Biochemist: The target is a DUF6036 family nucleotidyltransferase from Arthrobacter: MAEEFHLDDAMGLLAELGRRLAAEGIHADVHLVGGVAVMLSGSRRRTTRDVDASYAPKEAVEQVAAAMAKDLDLPEDWLNDRARAFIPDGVRWVAVDVGWENAGLKLGRADDESLLAMKMAAERDSDIPDIAFLSSKLEVDDAAEIVAVAYRIYGEDSIPLSGDPDDYLIVAEEALAKARLPEARPPSA

The starting nanobody is: QVQLVESGGGLVQAGDSLRLSCAASGRTLLRYAVAWFRQAPGKEREFVAAIKVLSGSTYYADSVRGRFTISKDNAKNTVNLRMNSLKSEDTAIYYCAARNPFGSGFSTDESSYDYWGQGTQVTVSS

Structure prediction before any mutation:
Amino acid sequence: MAEEFHLDDAMGLLAELGRRLAAEGIHADVHLVGGVAVMLSGSRRRTTRDVDASYAPKEAVEQVAAAMAKDLDLPEDWLNDRARAFIPDGVRWVAVDVGWENAGLKLGRADDESLLAMKMAAERDSDIPDIAFLSSKLEVDDAAEIVAVAYRIYGEDSIPLSGDPDDYLIVAEEALAKARLPEARPPSA
Amino acid sequence: QVQLVESGGGLVQAGDSLRLSCAASGRTLLRYAVAWFRQAPGKEREFVAAIKVLSGSTYYADSVRGRFTISKDNAKNTVNLRMNSLKSEDTAIYYCAARNPFGSGFSTDESSYDYWGQGTQVTVSS
Repeated sequence: MAEEFHLDDAMGLLAELGRRLAAEGIHADVHLVGGVAVMLSGSRRRTTRDVDASYAPKEAVEQVAAAMAKDLDLPEDWLNDRARAFIPDGVRWVAVDVGWENAGLKLGRADDESLLAMKMAAERDSDIPDIAFLSSKLEVDDAAEIVAVAYRIYGEDSIPLSGDPDDYLIVAEEALAKARLPEARPPSA
Repeated sequence: QVQLVESGGGLVQAGDSLRLSCAASGRTLLRYAVAWFRQAPGKEREFVAAIKVLSGSTYYADSVRGRFTISKDNAKNTVNLRMNSLKSEDTAIYYCAARNPFGSGFSTDESSYDYWGQGTQVTVSS
């Protein structure tokens, strides 16, 4: 059975990672992307299958994450950097305020526009709800503008956005249609 | 494969405080959600409070919210229930139980808990 994590589960795992890193005298940066970052942005998404991130130092972080997987009976890839090659050079990171008192881990996440760009580049139907949430939160209500955000963040010659621009427009139109439904809108401020 | 043992039950007067402890062996509680259930004489067992040990997130039954506090001590591999302002209605056998919280979060359904302690008696005299 695949493990799924609520946001608090993912944050608890990251806190334990930081505690173990600190105990070894290691200081790491972890920059969240994917589902955890979208949930931190305020999405009503309830779970994610893993914690996608870019992190350094890679070997030390992965060794501690592997020990945690064994000790806590977690999937071996509960923390992974499989998306690292698709993180745009133009990515914007924002700090995540975690309240932890430890020196082992500094936590950030991709900002909303960078998350939108990454979801657009993936071209997956499973990402439509996240695109809908992010576009609604960013108050972008035009498909060409959504696609323009992606090109601005990645650059127009980027490998991750090398597909047919018309396909990106189709994805953006589908996301906008879903963003107009009440379930996809973020709560009013 | 985790074994749970409750302690701290006893006889107290209404208005008193009492602290229950659930000690675990065999495996760290970090992987689990731990809950307290209680069974009063002649009644069905009912949910009291739960904690996801890893995150520290808690959930309480309405009847105890504000009076009871569930907490963890990771160094001792224990979960505790501080019971303040006790009432005669709190008289029961208190059980701790553990489950995997991932995917479903908290549960008030006793059938979803895989590991159980033996129970500890709490009696509140008026």

Structural biologist: Every structure and outcome we discuss is a computed prediction, with no measured affinity behind it.

Biochemist: Numbering each chain sequentially, is predicted binding better after R to V at binder position 31, or not?

Structural biologist: Not. It's far worse. In CDR1, R31 forms a salt bridge with target E3, hydrogen bonds to the backbone of L72 and D73, and rests against L72. Valine's short, nonpolar side chain can't supply those polar links, which may be why the variant has no reliable placement. The starting design remains the incumbent.

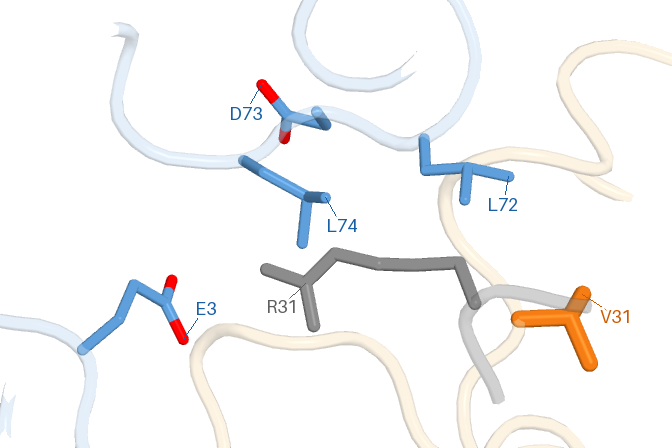
R to V at position 31, overlaid on the earlier pose near target E3, L72 and D73, with the old side chain gray, the new one orange and target residues blue. Throughout, dashed lines are the polar contacts of just the one model drawn; the description keeps to bonds found in a majority of the models.

Biochemist: True or false: L to F at position 54 makes the nanobody a weaker predicted binder.

Structural biologist: True, much weaker. L54 in CDR2 lies against G12 and L13 on a target helix. Glycine leaves room for a neighbor's side chain, but perhaps not for a rigid aromatic ring. The modelled complex becomes uncertain, and leucine stays.

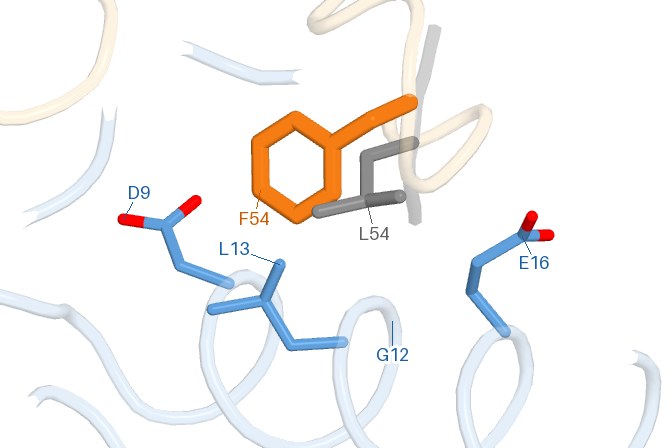
L to F at position 54, beside target G12, L13 and E16.

Biochemist: Is R to S at position 31 likely to harm binding?

Structural biologist: Yes, it's predicted to be harmful. Serine still touches target L72, but the salt bridge and backbone hydrogen bonds disappear. A small polar group apparently can't replace arginine's reach and charge, so we keep the incumbent.

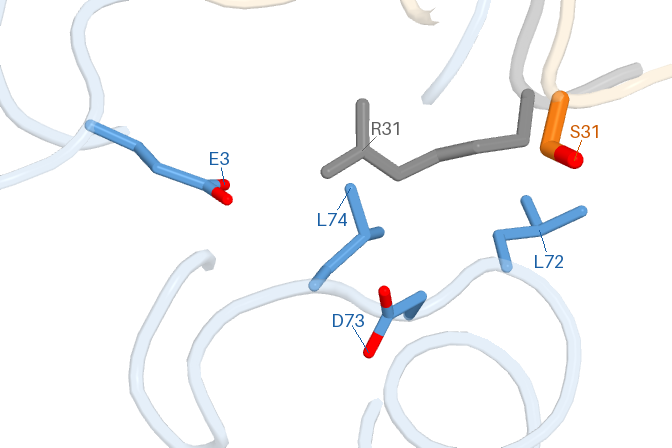
R to S at position 31, with target E3, L72 and D73.

Biochemist: Does K to R at position 52 improve predicted binding, or is it a liability?

Structural biologist: It's a serious liability. K52 in CDR2 pairs with both D8 and D9 on the target helix. Arginine keeps the charge, yet yields no trustworthy pose. I infer that its broader tip fits these aspartates less well than lysine's compact amine. Lysine stays.

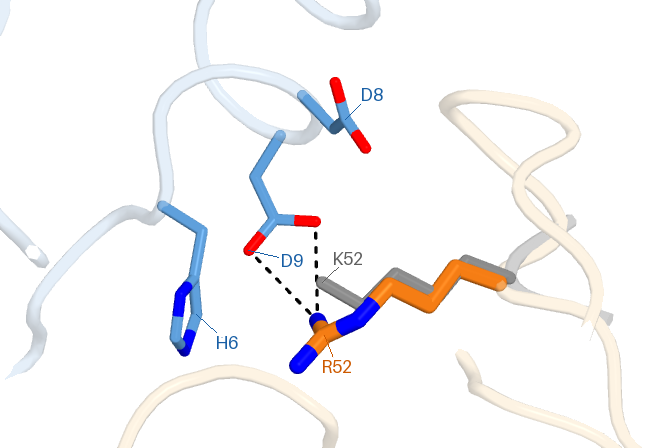
K to R at position 52, near target H6, D8 and D9.

Biochemist: True or false: with F to P at position 102, the nanobody is no longer expected to bind as well as the incumbent.

Structural biologist: True, it's expected to bind far less well. F102 in CDR3 nestles against target F5, D9 and L74. Proline removes the aromatic ring and constrains the loop, and either could explain why no convincing complex emerges. It's discarded.

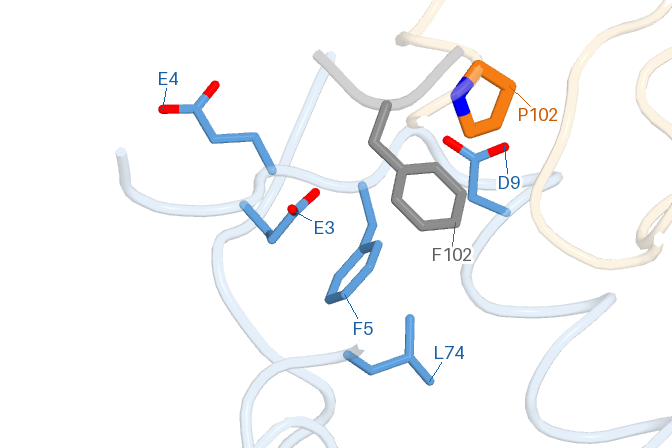
F to P at position 102, overlaid on the earlier pose near target F5, D9 and L74.

Biochemist: Is predicted binding better after T to N at position 28 together with K to S at position 52?

Structural biologist: No, it's much worse. Binder T28 only grazes target D71 and L72, whereas K52 holds two salt bridges that serine can't make. I suspect the lost lysine, but the mutations come together and the pose is unreliable, so I can't divide the blame. Neither is kept.

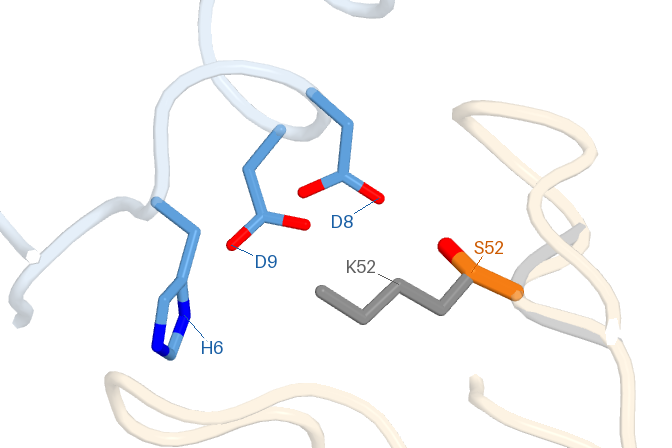
K to S at position 52, overlaid on the earlier pose near target H6, D8 and D9.

Biochemist: True or false: R to N at position 31 plus K to Y at position 52 weakens predicted binding.

Structural biologist: True, and greatly. The binder loses the positive charge facing target E3 and the one facing D8 and D9. Neutral replacements plausibly suit this acidic surface poorly, though no dependable pose shows what each does. The incumbent stands.

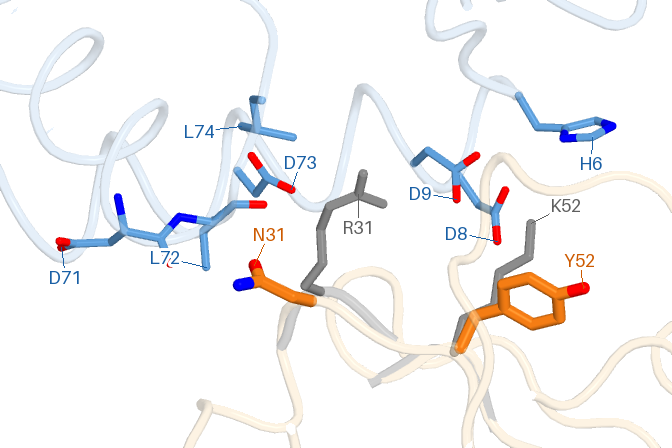
R to N at position 31 and K to Y at position 52, overlaid on the earlier pose near target D8, D9, L72 and D73.

Biochemist: Is L to I at position 54 likely to be harmful?

Structural biologist: No, it's predicted to benefit binding. Isoleucine meets the same target residues as leucine, G12 and L13, so the contacts don't explain the gain. Branching closer to the backbone may fit the helix surface more snugly. This becomes the incumbent.

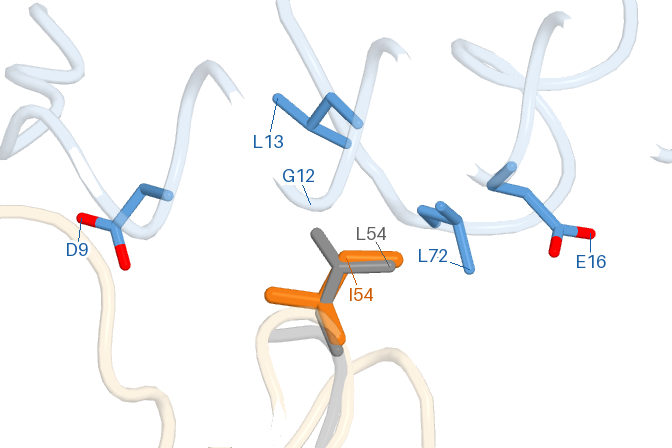
L to I at position 54, with target G12, L13 and E16.

Biochemist: Does S to T at position 104 improve binding, or is it a liability?

Structural biologist: It improves predicted binding. Both residues merely brush target H6. The gains lie elsewhere: binder R31 recovers its salt bridge with E3, and the backbone of binder G103 adds a hydrogen bond to D9. Threonine may help by steadying CDR3. We carry it forward alongside I54.

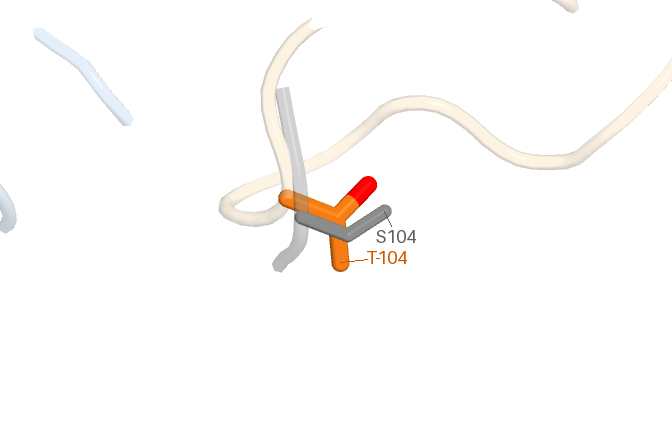
S to T at position 104, with no target residue close enough to be drawn.

Biochemist: True or false: with L to Y at position 30, predicted binding falls below the incumbent's.

Structural biologist: True, far below. L30 in CDR1 has only glancing contact with target E16 and L72, yet tyrosine leaves the binder without a credible pose. Such light contacts don't account for that, although the larger ring might crowd the interface. Leucine stays.

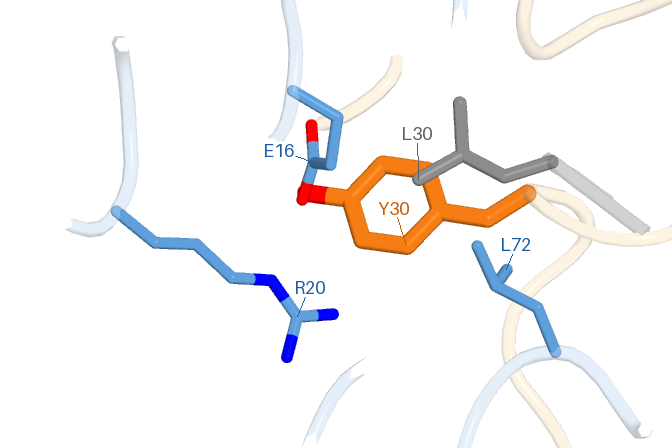
L to Y at position 30, near target E16, R20 and L72.

Biochemist: Is predicted binding better after I to L at position 54 with G to A at position 103, or not?

Structural biologist: Not. It's worse. Leucine still lies against target G12 and L13. Binder G103 has backbone hydrogen bonds to E4 and D9, while alanine just skims E4. Binder R31 gains a hydrogen bond to the D73 backbone and F102 reaches E3, apparently without compensating. This round can't separate the two mutations, and both are dropped.

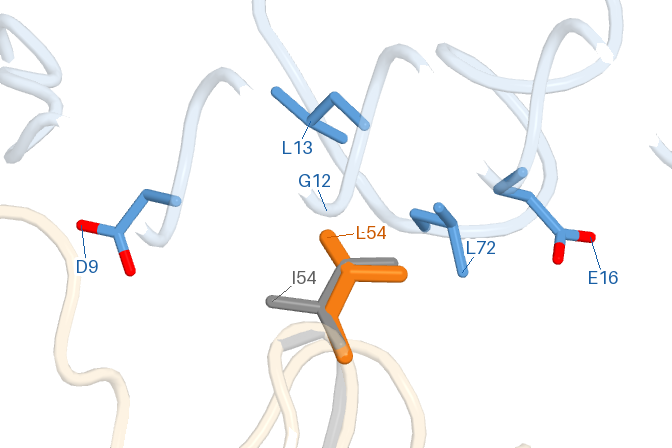
I to L at position 54, beside target G12, L13 and E16.

Biochemist: True or false: R to P at position 31 makes the nanobody a weaker predicted binder.

Structural biologist: True, much weaker. The incumbent's arginine forms salt bridges with target E3 and D73 and hydrogen bonds to the L72 backbone. Proline retains only nonpolar contact with L72, and binder G103 loses its bond to D9. As with serine, touching L72 seems insufficient, so arginine stays.

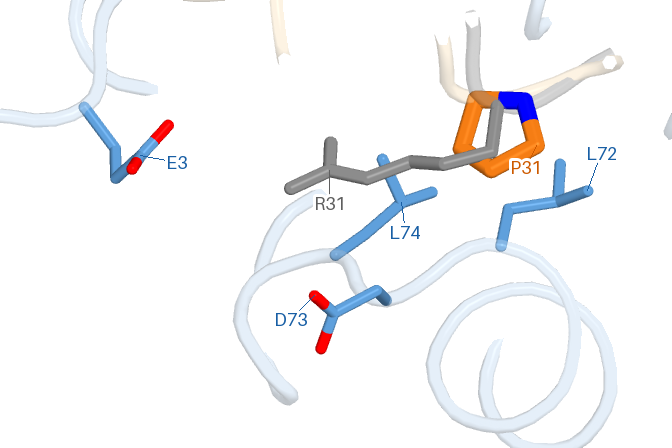
R to P at position 31, with target E3, L72 and D73.

Biochemist: Is F to V at position 102 likely to harm binding?

Structural biologist: Yes, it's predicted to be very harmful. Valine keeps target F5 and picks up E3, but loses D9 and L74. It's hydrophobic too, but probably too short to span the patch that phenylalanine covers. The incumbent is unchanged.

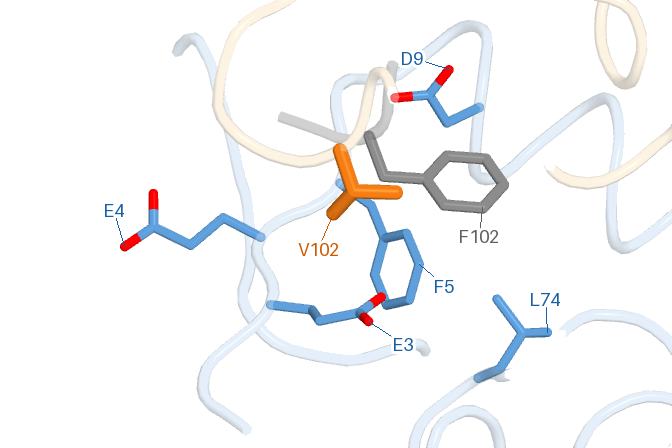
F to V at position 102, among target E3, F5, D9 and L74.

Biochemist: Does I to L at position 54, on its own, improve predicted binding, or is it a liability?

Structural biologist: It's a major liability. Leucine touches target G12 and L13 and even adds E16, so lost contacts aren't the explanation. Isoleucine again comes out ahead, and stays. Notably, this reversal fares worse alone than it does with alanine at 103, so I wouldn't blame the alanine for that earlier decline.

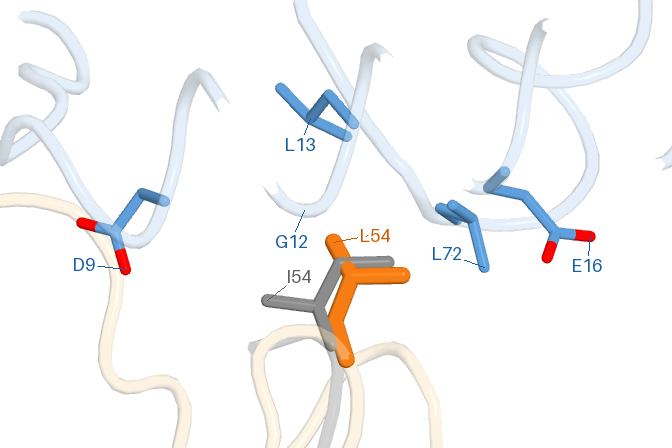
I to L at position 54, with target G12, L13 and E16.

Biochemist: True or false: with S to D at position 57 and F to I at position 102, the nanobody is no longer expected to match the incumbent.

Structural biologist: True, predicted binding drops sharply. S57 in CDR2 hydrogen bonds to target D8, whereas aspartate puts a negative charge beside that acid. Isoleucine at 102 keeps F5 but loses D9 and L74. Binder R31 also trades its D73 salt bridge for a bond to that residue's backbone. Repulsion and poorer packing could both contribute, and neither mutation is kept.

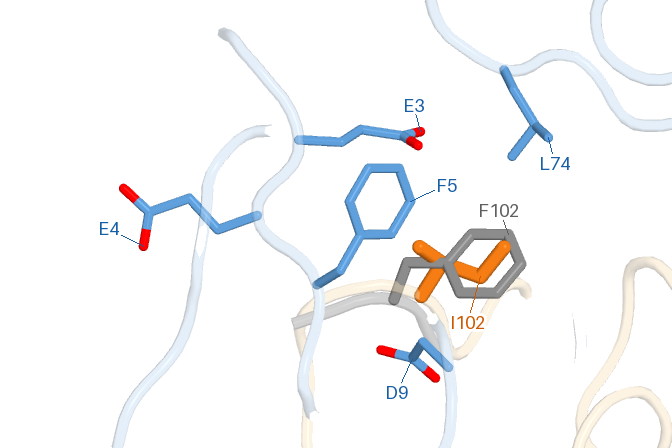
F to I at position 102, near target F5, D9 and L74.

Biochemist: Is predicted binding better after K to N at position 52, or not?

Structural biologist: Not. It's far worse. In the incumbent, lysine hydrogen bonds to target H6 besides pairing with D8 and D9. Asparagine is shorter and neutral, and the binder's placement becomes uncertain. Taken with the arginine result, this suggests that both charge and shape matter. Lysine stays.

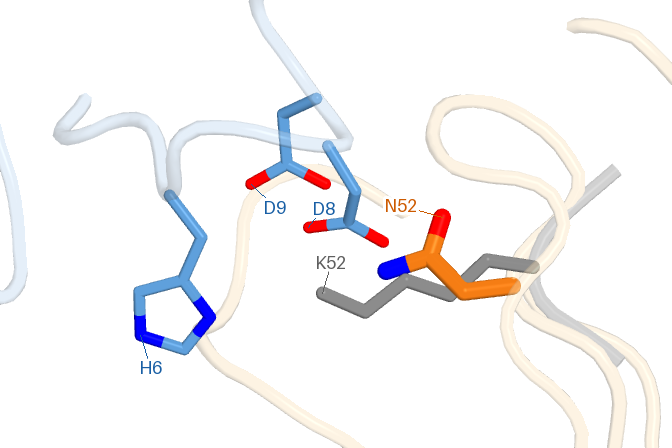
K to N at position 52, overlaid on the earlier pose near target H6, D8 and D9.

Biochemist: True or false: N to Y at position 100 with G to D at position 105 weakens predicted binding.

Structural biologist: False, it strengthens it. Originally these CDR3 residues only skirt target E3 and H6, respectively. Now Y100 lies against M1 and A2 and hydrogen bonds to the backbone of A2 and D73, while D105 forms a salt bridge with target R46. Binder F102 also reaches L13, although R31 gives up its E3 salt bridge and its bond to the L72 backbone. Either mutation could drive the gain, and both enter the incumbent.

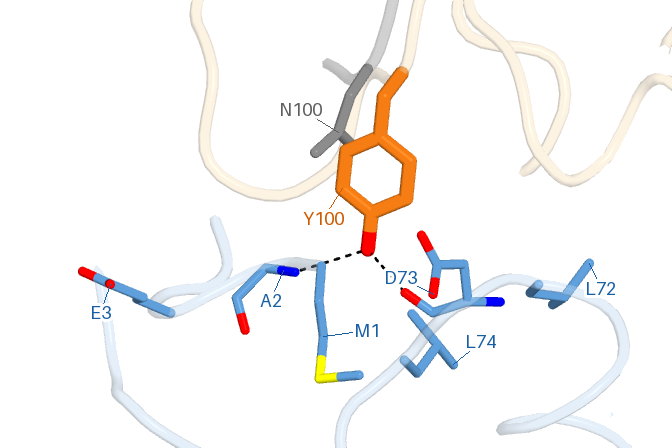
N to Y at position 100, near target M1, A2 and D73.

Biochemist: Is Y to F at position 100 with G to Y at position 103 likely to harm binding?

Structural biologist: Yes, the predicted harm is large. Without the hydroxyl, F100 just rests against target D73, losing both hydrogen bonds and the contacts with M1 and A2. Y103 touches E3, F5 and D9 but lacks glycine's backbone bonds. Binder F102 loses F5, though I54 gains E16 and D105 bonds to H6. The extra bulk may displace the loop, but neither mutation is isolated. Both are dropped.

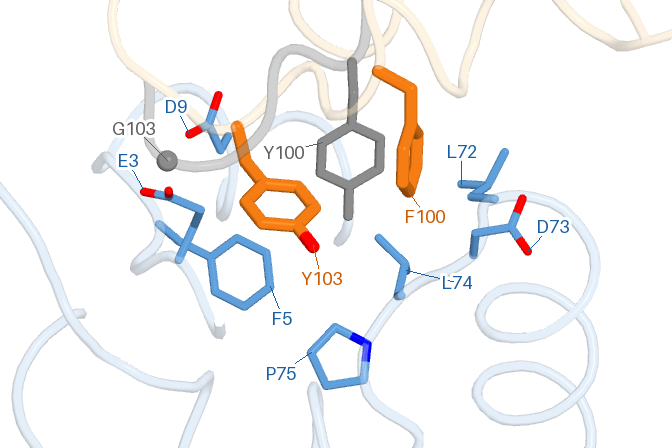
Y to F at position 100 and G to Y at position 103, near target E3, F5, D9 and D73.

Biochemist: Which design is best overall?

Structural biologist: The one combining L to I at position 54, S to T at 104, N to Y at 100 and G to D at 105. It's predicted to bind far better than the start, with a confidently modelled interface: QVQLVESGGGLVQAGDSLRLSCAASGRTLLRYAVAWFRQAPGKEREFVAAIKVISGSTYYADSVRGRFTISKDNAKNTVNLRMNSLKSEDTAIYYCAARYPFGTDFSTDESSYDYWGQGTQVTVSS

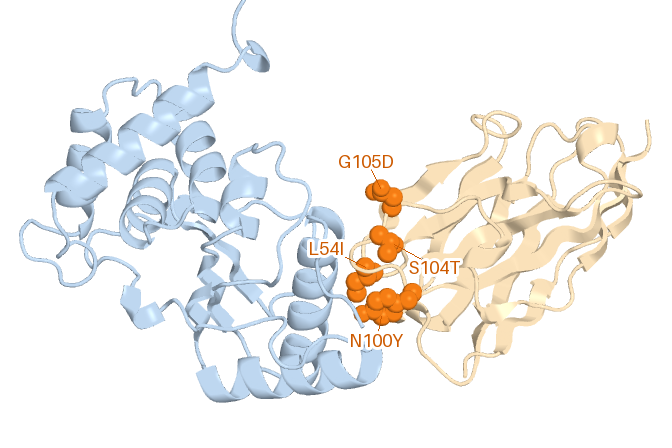
The whole final complex, with the target pale blue, the binder pale orange and side chains that differ from the start as orange spheres.

Biochemist: So what does this target want from a binder?

Structural biologist: The predictions favor positive charges facing its acids: lysine at binder position 52 for D8 and D9, and arginine at 31 for D73, with serines at 55 and 57 hydrogen bonding to D8. For packing, they favor isoleucine at 54 against G12 and L13, leucine at 30 beside E16, and phenylalanine at 102 across F5, D9, L13 and L74.

Elsewhere in CDR3, they favor threonine at 104 and, as a pair, tyrosine at 100 for the target's N terminus and aspartate at 105 for R46. Glycine at 103 supplies backbone bonds to E4 and D9, though it's never changed alone. The predictions argue against replacing R31 or K52, putting aromatic rings at 30 or 54, shrinking F102 and, less certainly, placing an acid beside target D8.